The target is the small subunit of anthranilate 1,2-dioxygenase from Burkholderiaceae.

Target sequence: MNVMSRPEAQHVRGKPAVPVETRLAIIDLYNAYAEALDERRYQDWAACFTEKAVYRLTTKENHDRNLPIAIIYCDGKGMIEDRAFTTVETTIAQPRTLRHFITGISVREKTESAYEVRANFLIVQTMLDRMTEIVMSGYYVDRVVESAEQGFLFEQKIAVSDTLLYPTSVVAPV

Starting nanobody, numbered sequentially along the chain: EVQLVESGGGVVQPGGSLRLSCVASRIIFFFWPKAWYRQTPGNQRDWLATIWQEVPWAYADSVKGRFTVSRDNAKNTVYLQMNSLRPEDTALYYCRDGWSWYWGQGTLVTVSS

All structures and effects described here come from computation, not from experiment.

The first candidate carries Arg26Phe + Thr50Phe + Gln53Leu, and predicted binding drops sharply from that of the starting design, our reference. In the reference, CDR1's Arg26 forms a salt bridge with target Glu39, and CDR2's Thr50 hydrogen-bonds to the target backbone at Ala148 and Glu149. Gln53 only grazes the target. Phenylalanine can replace neither polar interaction, which may be why no reliable pose emerges.

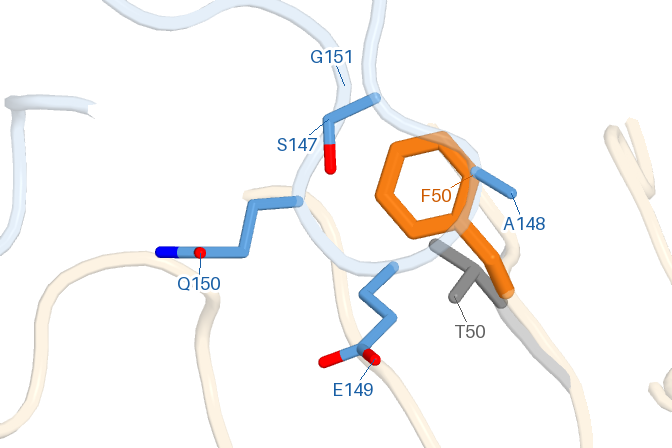
Thr50Phe overlaid on the earlier pose near target Ala148 and Glu149, with the old side chain gray, the new one orange and target residues blue. The close-ups each come from a single predicted structure, whose polar contacts are dashed; only those that persist from model to model count as bonds in the text.

With Thr50Trp + Trp52Glu + Trp99Arg, the binder is expected to fall far short of the reference. Besides Thr50's hydrogen bonds, two aromatic contacts are at stake. Trp52 rests on target Ala25, Gly151 and Phe152, while CDR3's Trp99 covers Asp28, Leu29, Ala32 and Cys48 and hydrogen-bonds to the backbone of Gln150 and Phe152. Charged side chains probably suit these largely nonpolar patches poorly.

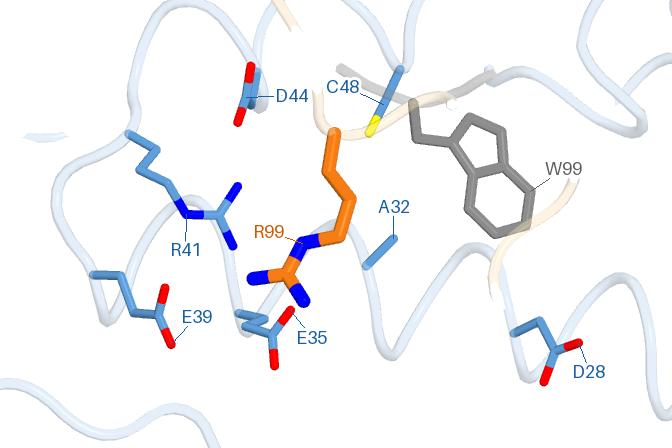
Trp99Arg overlaid on the earlier pose near target Asp28, Ala32 and Cys48.

The Trp57Lys variant is probably a much weaker binder than the reference. CDR2's Trp57 lies against target Ala148, Gly151 and Phe152 and hydrogen-bonds to the backbone of Ser147. With lysine, the complex cannot be placed with confidence. Since this swap stands alone, we can infer that a flexible, charged chain is a poor substitute for the broad indole ring here.

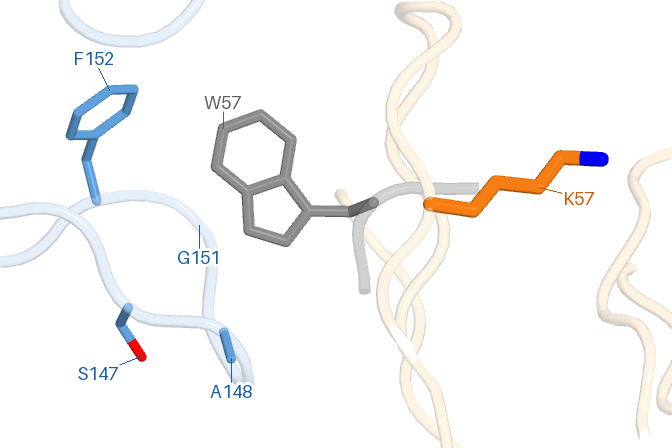
Trp57Lys overlaid on the earlier pose near target Ser147, Ala148, Gly151 and Phe152.

For modelled binding, Arg26Tyr + Gly98Arg is strongly detrimental. Tyrosine lacks the charge that pairs Arg26 with target Glu39. In CDR3, Gly98 hydrogen-bonds through its backbone to target Gln150, an approach so close that arginine may not fit. Either swap could account for the loss of a dependable pose.

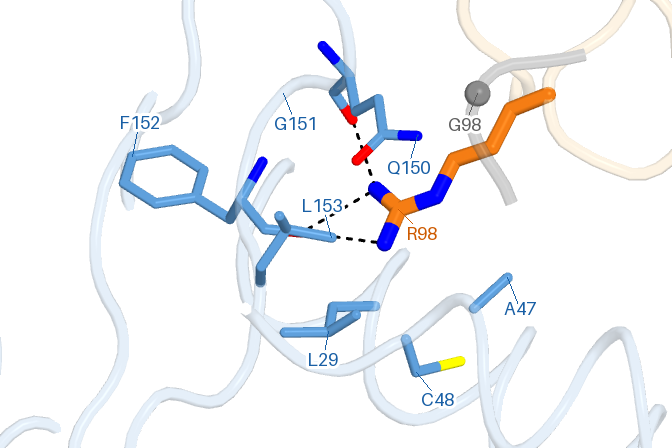
Gly98Arg near target Gln150, Gly151 and Phe152.

Following Ile28Trp + Phe29Met + Tyr102Asn, the binder is predicted to hold the target more tightly, and this candidate becomes the reference. The old CDR1 residues, Ile28 and Phe29, only brush target Glu35, as CDR3's Tyr102 does Gln43 and Asp44. None of the replacements makes a lasting contact, although binder Pro33 gains packing against target Gly151. The contacts do not really explain the gain.

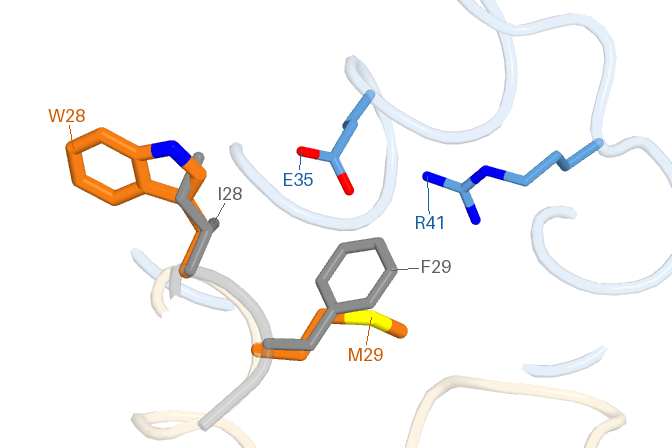
Ile28Trp + Phe29Met near target Glu35 and Arg41.

Next comes Thr50Lys + Ser100Gly, and computed binding falls steeply. Lysine might seem a natural partner for target Glu149, but Thr50 bonds to the backbone there, and a long chain is unlikely to reproduce the geometry of its short hydroxyl. Ser100 only skims target Asp44 and Ala47, though glycine could also loosen CDR3.

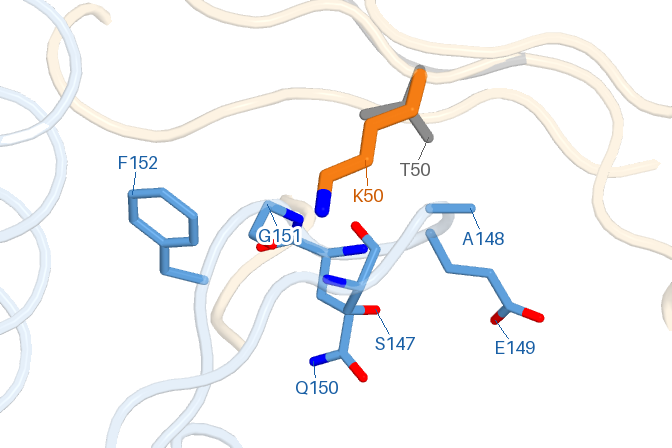
Thr50Lys overlaid on the earlier pose near target Ala148 and Glu149.

With Trp52His, the binder outperforms the reference in the prediction and takes its place. Histidine keeps the packing on target Ala25, gives up Gly151 and Phe152, and adds a hydrogen bond to Asp28. Binder Gln53 now bonds to Asp28 too, and framework Tyr37 packs against target Glu149. A smaller, polar ring seems to suit this spot, where a nonpolar patch meets a carboxylate.

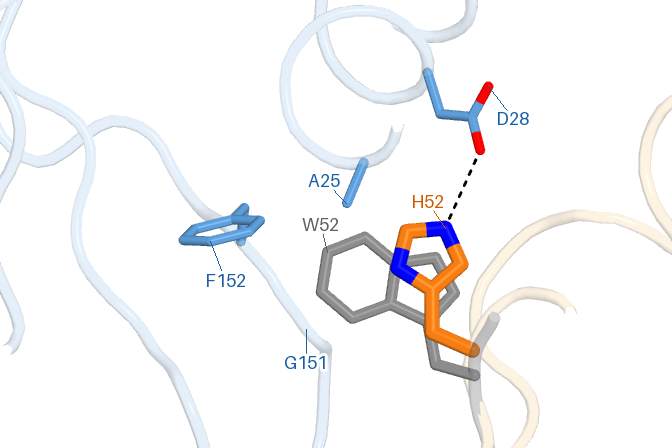
Trp52His near target Ala25, Asp28, Gly151 and Phe152.

Against this new reference, Gln53Asp + Ala58Met + Gly98Ser is likely to bind far more weakly. Gln53 now sits on target Ala25 and bonds to Asp28, where an aspartate would face a like charge. Methionine adds bulk where Ala58 meets target Ala148, and serine adds a hydroxyl beside target Gln150. No trustworthy pose remains to separate these explanations.

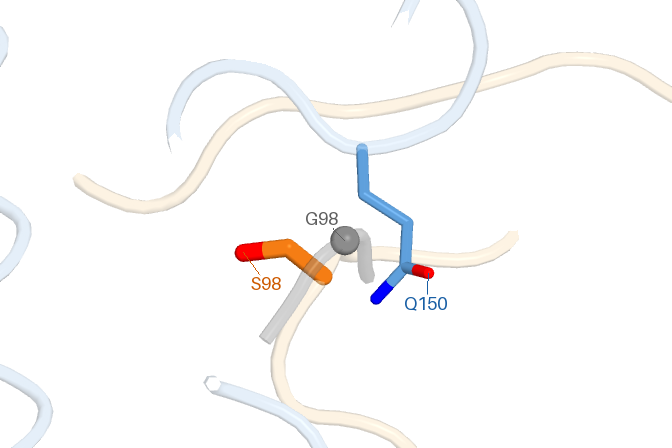
Gly98Ser overlaid on the earlier pose near target Gln150.

The combination Gly98Met + Trp99Ser + Trp101Gly is predicted to be very harmful to binding. It removes two CDR3 rings: Trp99, which lies on target Asp28, Leu29 and Ala32, and Trp101, which packs on Gln43 and bonds to its backbone. Serine and glycine can cover little of that surface, and methionine may crowd target Gln150.

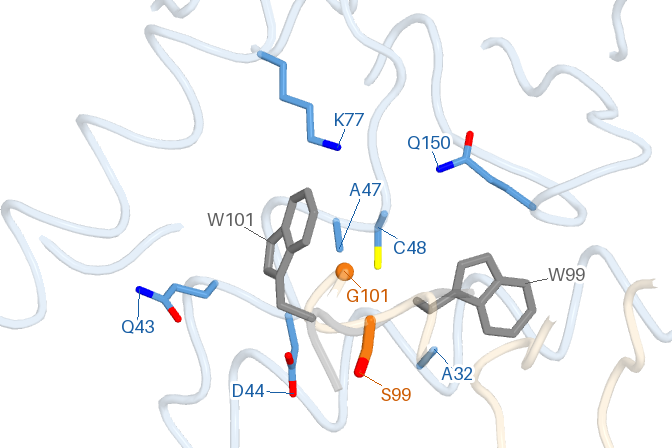
Trp99Ser + Trp101Gly near target Ala32, Gln43, Asp44 and Gln150.

After Phe31His + Gly98Tyr, the binder is expected to grip the target much less tightly. CDR1's Phe31 has only a glancing contact with target Asp28, so suspicion falls on the large ring introduced at Gly98's backbone bond to target Gln150. Phe31 could, however, matter for the shape of its own loop.

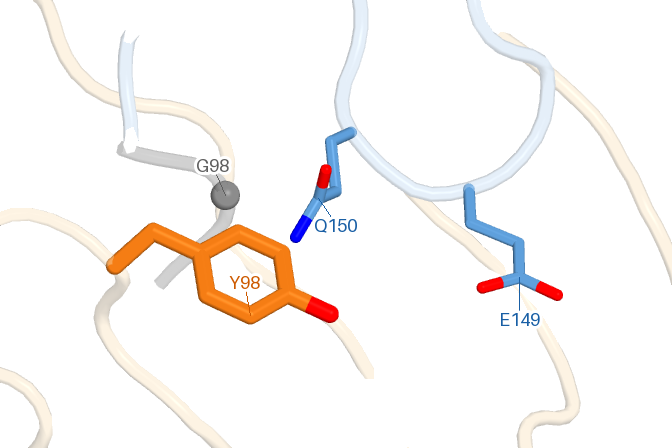
Gly98Tyr near target Glu149 and Gln150.

With Pro33His + Gln53Glu, modelled binding plunges. CDR1's Pro33 nestles against target Gln150 and Gly151, and histidine is both larger and less able to constrain the backbone. Glutamate keeps glutamine's shape but turns a hydrogen-bond donor into a negative charge beside target Asp28. Both are plausible reasons why no convincing complex appears.

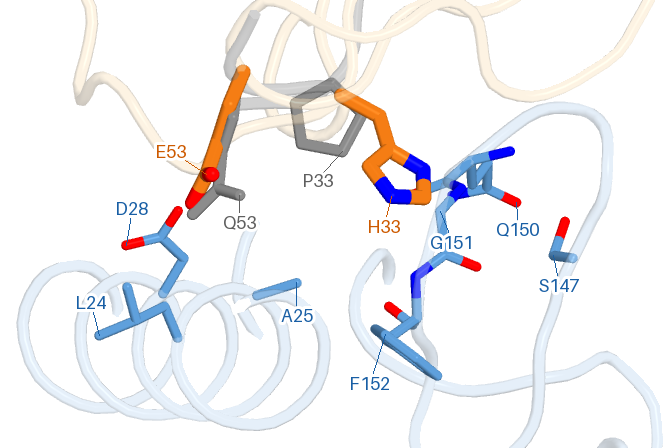
Pro33His + Gln53Glu overlaid on the earlier pose near target Asp28, Gln150 and Gly151.

Carrying Arg26Glu + Ala35Leu + Ser100Ala, the binder is computed to do far worse than the reference. Arg26 pairs with target Glu39 but also lies near target Arg41, so reversing its charge could trade one repulsion for another. Leucine enlarges CDR1's Ala35, which just reaches target Glu149, and alanine removes the hydroxyl from Ser100, now resting on target Asp44. The individual effects remain unresolved.

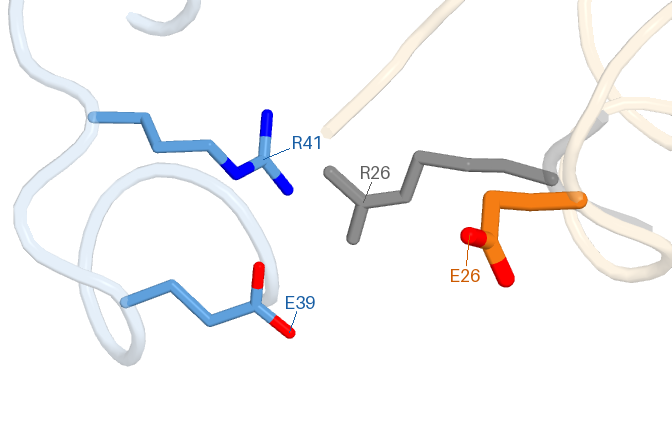
Arg26Glu overlaid on the earlier pose near target Glu39 and Arg41.

The Gln53Arg + Gly98Ala + Trp101Val variant is probably the stronger binder, and it becomes the reference. Arg53 replaces glutamine's hydrogen bond to target Asp28 with a salt bridge. Ala98 keeps the backbone bond to target Gln150 and adds packing, so there is apparently room for a methyl group. Val101 still packs on target Gln43, and its backbone bonds to Asp44. These gains seem to outweigh lost packing, including binder Pro33 on Gly151 and Tyr37 on Glu149, but no single swap can take the credit.

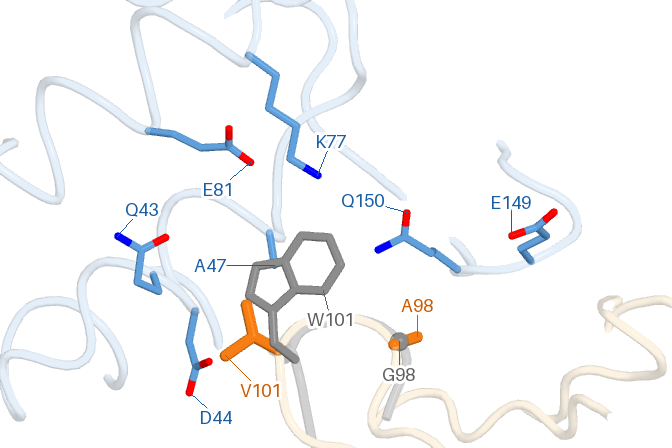
Trp101Val + Gly98Ala near target Gln43, Asp44 and Gln150.

In the model, Ala98Asp + Ser100Asn is severely detrimental to binding. Aspartate brings a carboxylate to where Ala98 presses on target Gln150, close to the acidic Glu149, and asparagine enlarges the residue resting on target Asp44. Repulsion or crowding could explain why the pose is no longer credible.

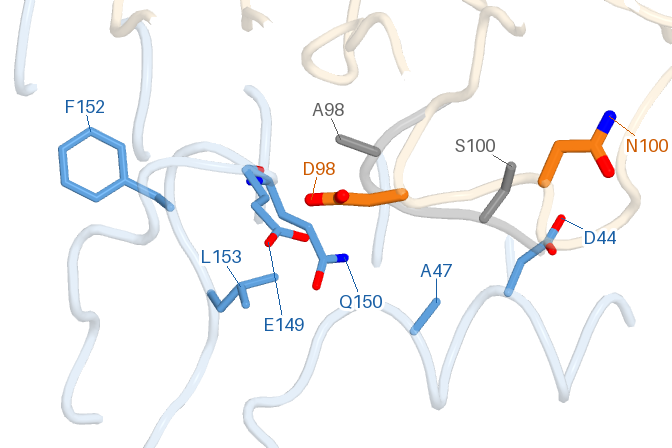
Ala98Asp + Ser100Asn overlaid on the earlier pose near target Asp44, Glu149 and Gln150.

Following Trp32His + Arg96Lys, the binder is predicted to bind more tightly, and both swaps are kept. CDR1's Trp32 spreads over target Asp28, Asn31, Ala32 and Glu35, whereas histidine touches only Ala32. CDR3's Arg96 grazes target Gln150, and lysine makes no stable contact. Elsewhere, binder Trp28 gains packing on target Arg41, and binder Arg53 on Leu24. The smaller ring may let its neighbors settle, though the two swaps are not tested separately.

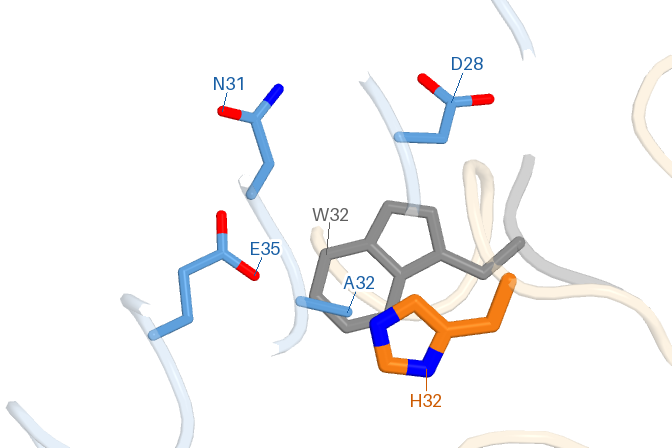
Trp32His near target Asp28, Asn31, Ala32 and Glu35.

This candidate is the best overall, with a confidently modelled interface and predicted binding far above that of the start. It carries Ile28Trp + Phe29Met + Trp32His + Trp52His + Gln53Arg + Arg96Lys + Gly98Ala + Trp101Val + Tyr102Asn.

Final sequence: EVQLVESGGGVVQPGGSLRLSCVASRIWMFFHPKAWYRQTPGNQRDWLATIHREVPWAYADSVKGRFTVSRDNAKNTVYLQMNSLRPEDTALYYCKDAWSVNWGQGTLVTVSS

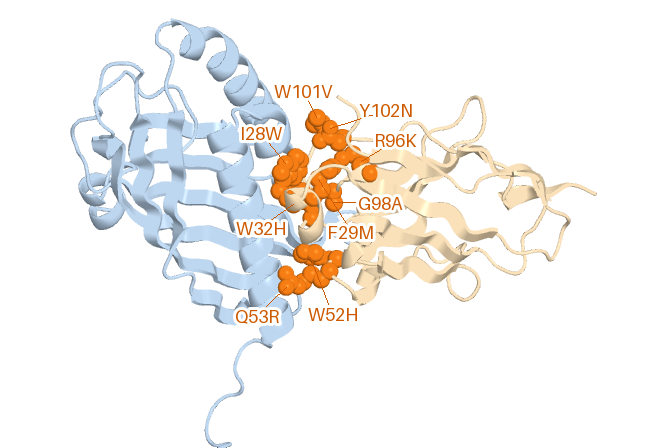
The whole final complex, with the target pale blue, the binder pale orange and side chains that differ from the start as orange spheres.

The predictions favor a binder that grips the target's strand-and-loop segment from Glu146 to Phe152 together with the neighboring helices. On that segment, they favor Trp57's broad ring, Thr50's short hydroxyl and compact residues at binder positions 33, 58 and 98, with framework Tyr37 and Trp47 against Glu149. Trp99 links the segment to the helical patch around target Leu29 and Ala32. Target Asp28 is best met by a polar ring at binder position 52 and a positive charge at 53, while the modest Ser100 and Val101 suffice at target Asp44 and Gln43.

The predictions disfavor lysine at binder position 57, long or bulky residues at 50, acids at 53, anything larger than alanine at 98 and loss of the ring at 99. Candidates that replace Arg26 also fare poorly, although its salt bridge is not among the final contacts. Only the Trp57Lys and Trp52His lessons rest on single swaps; the others are inferred from combinations.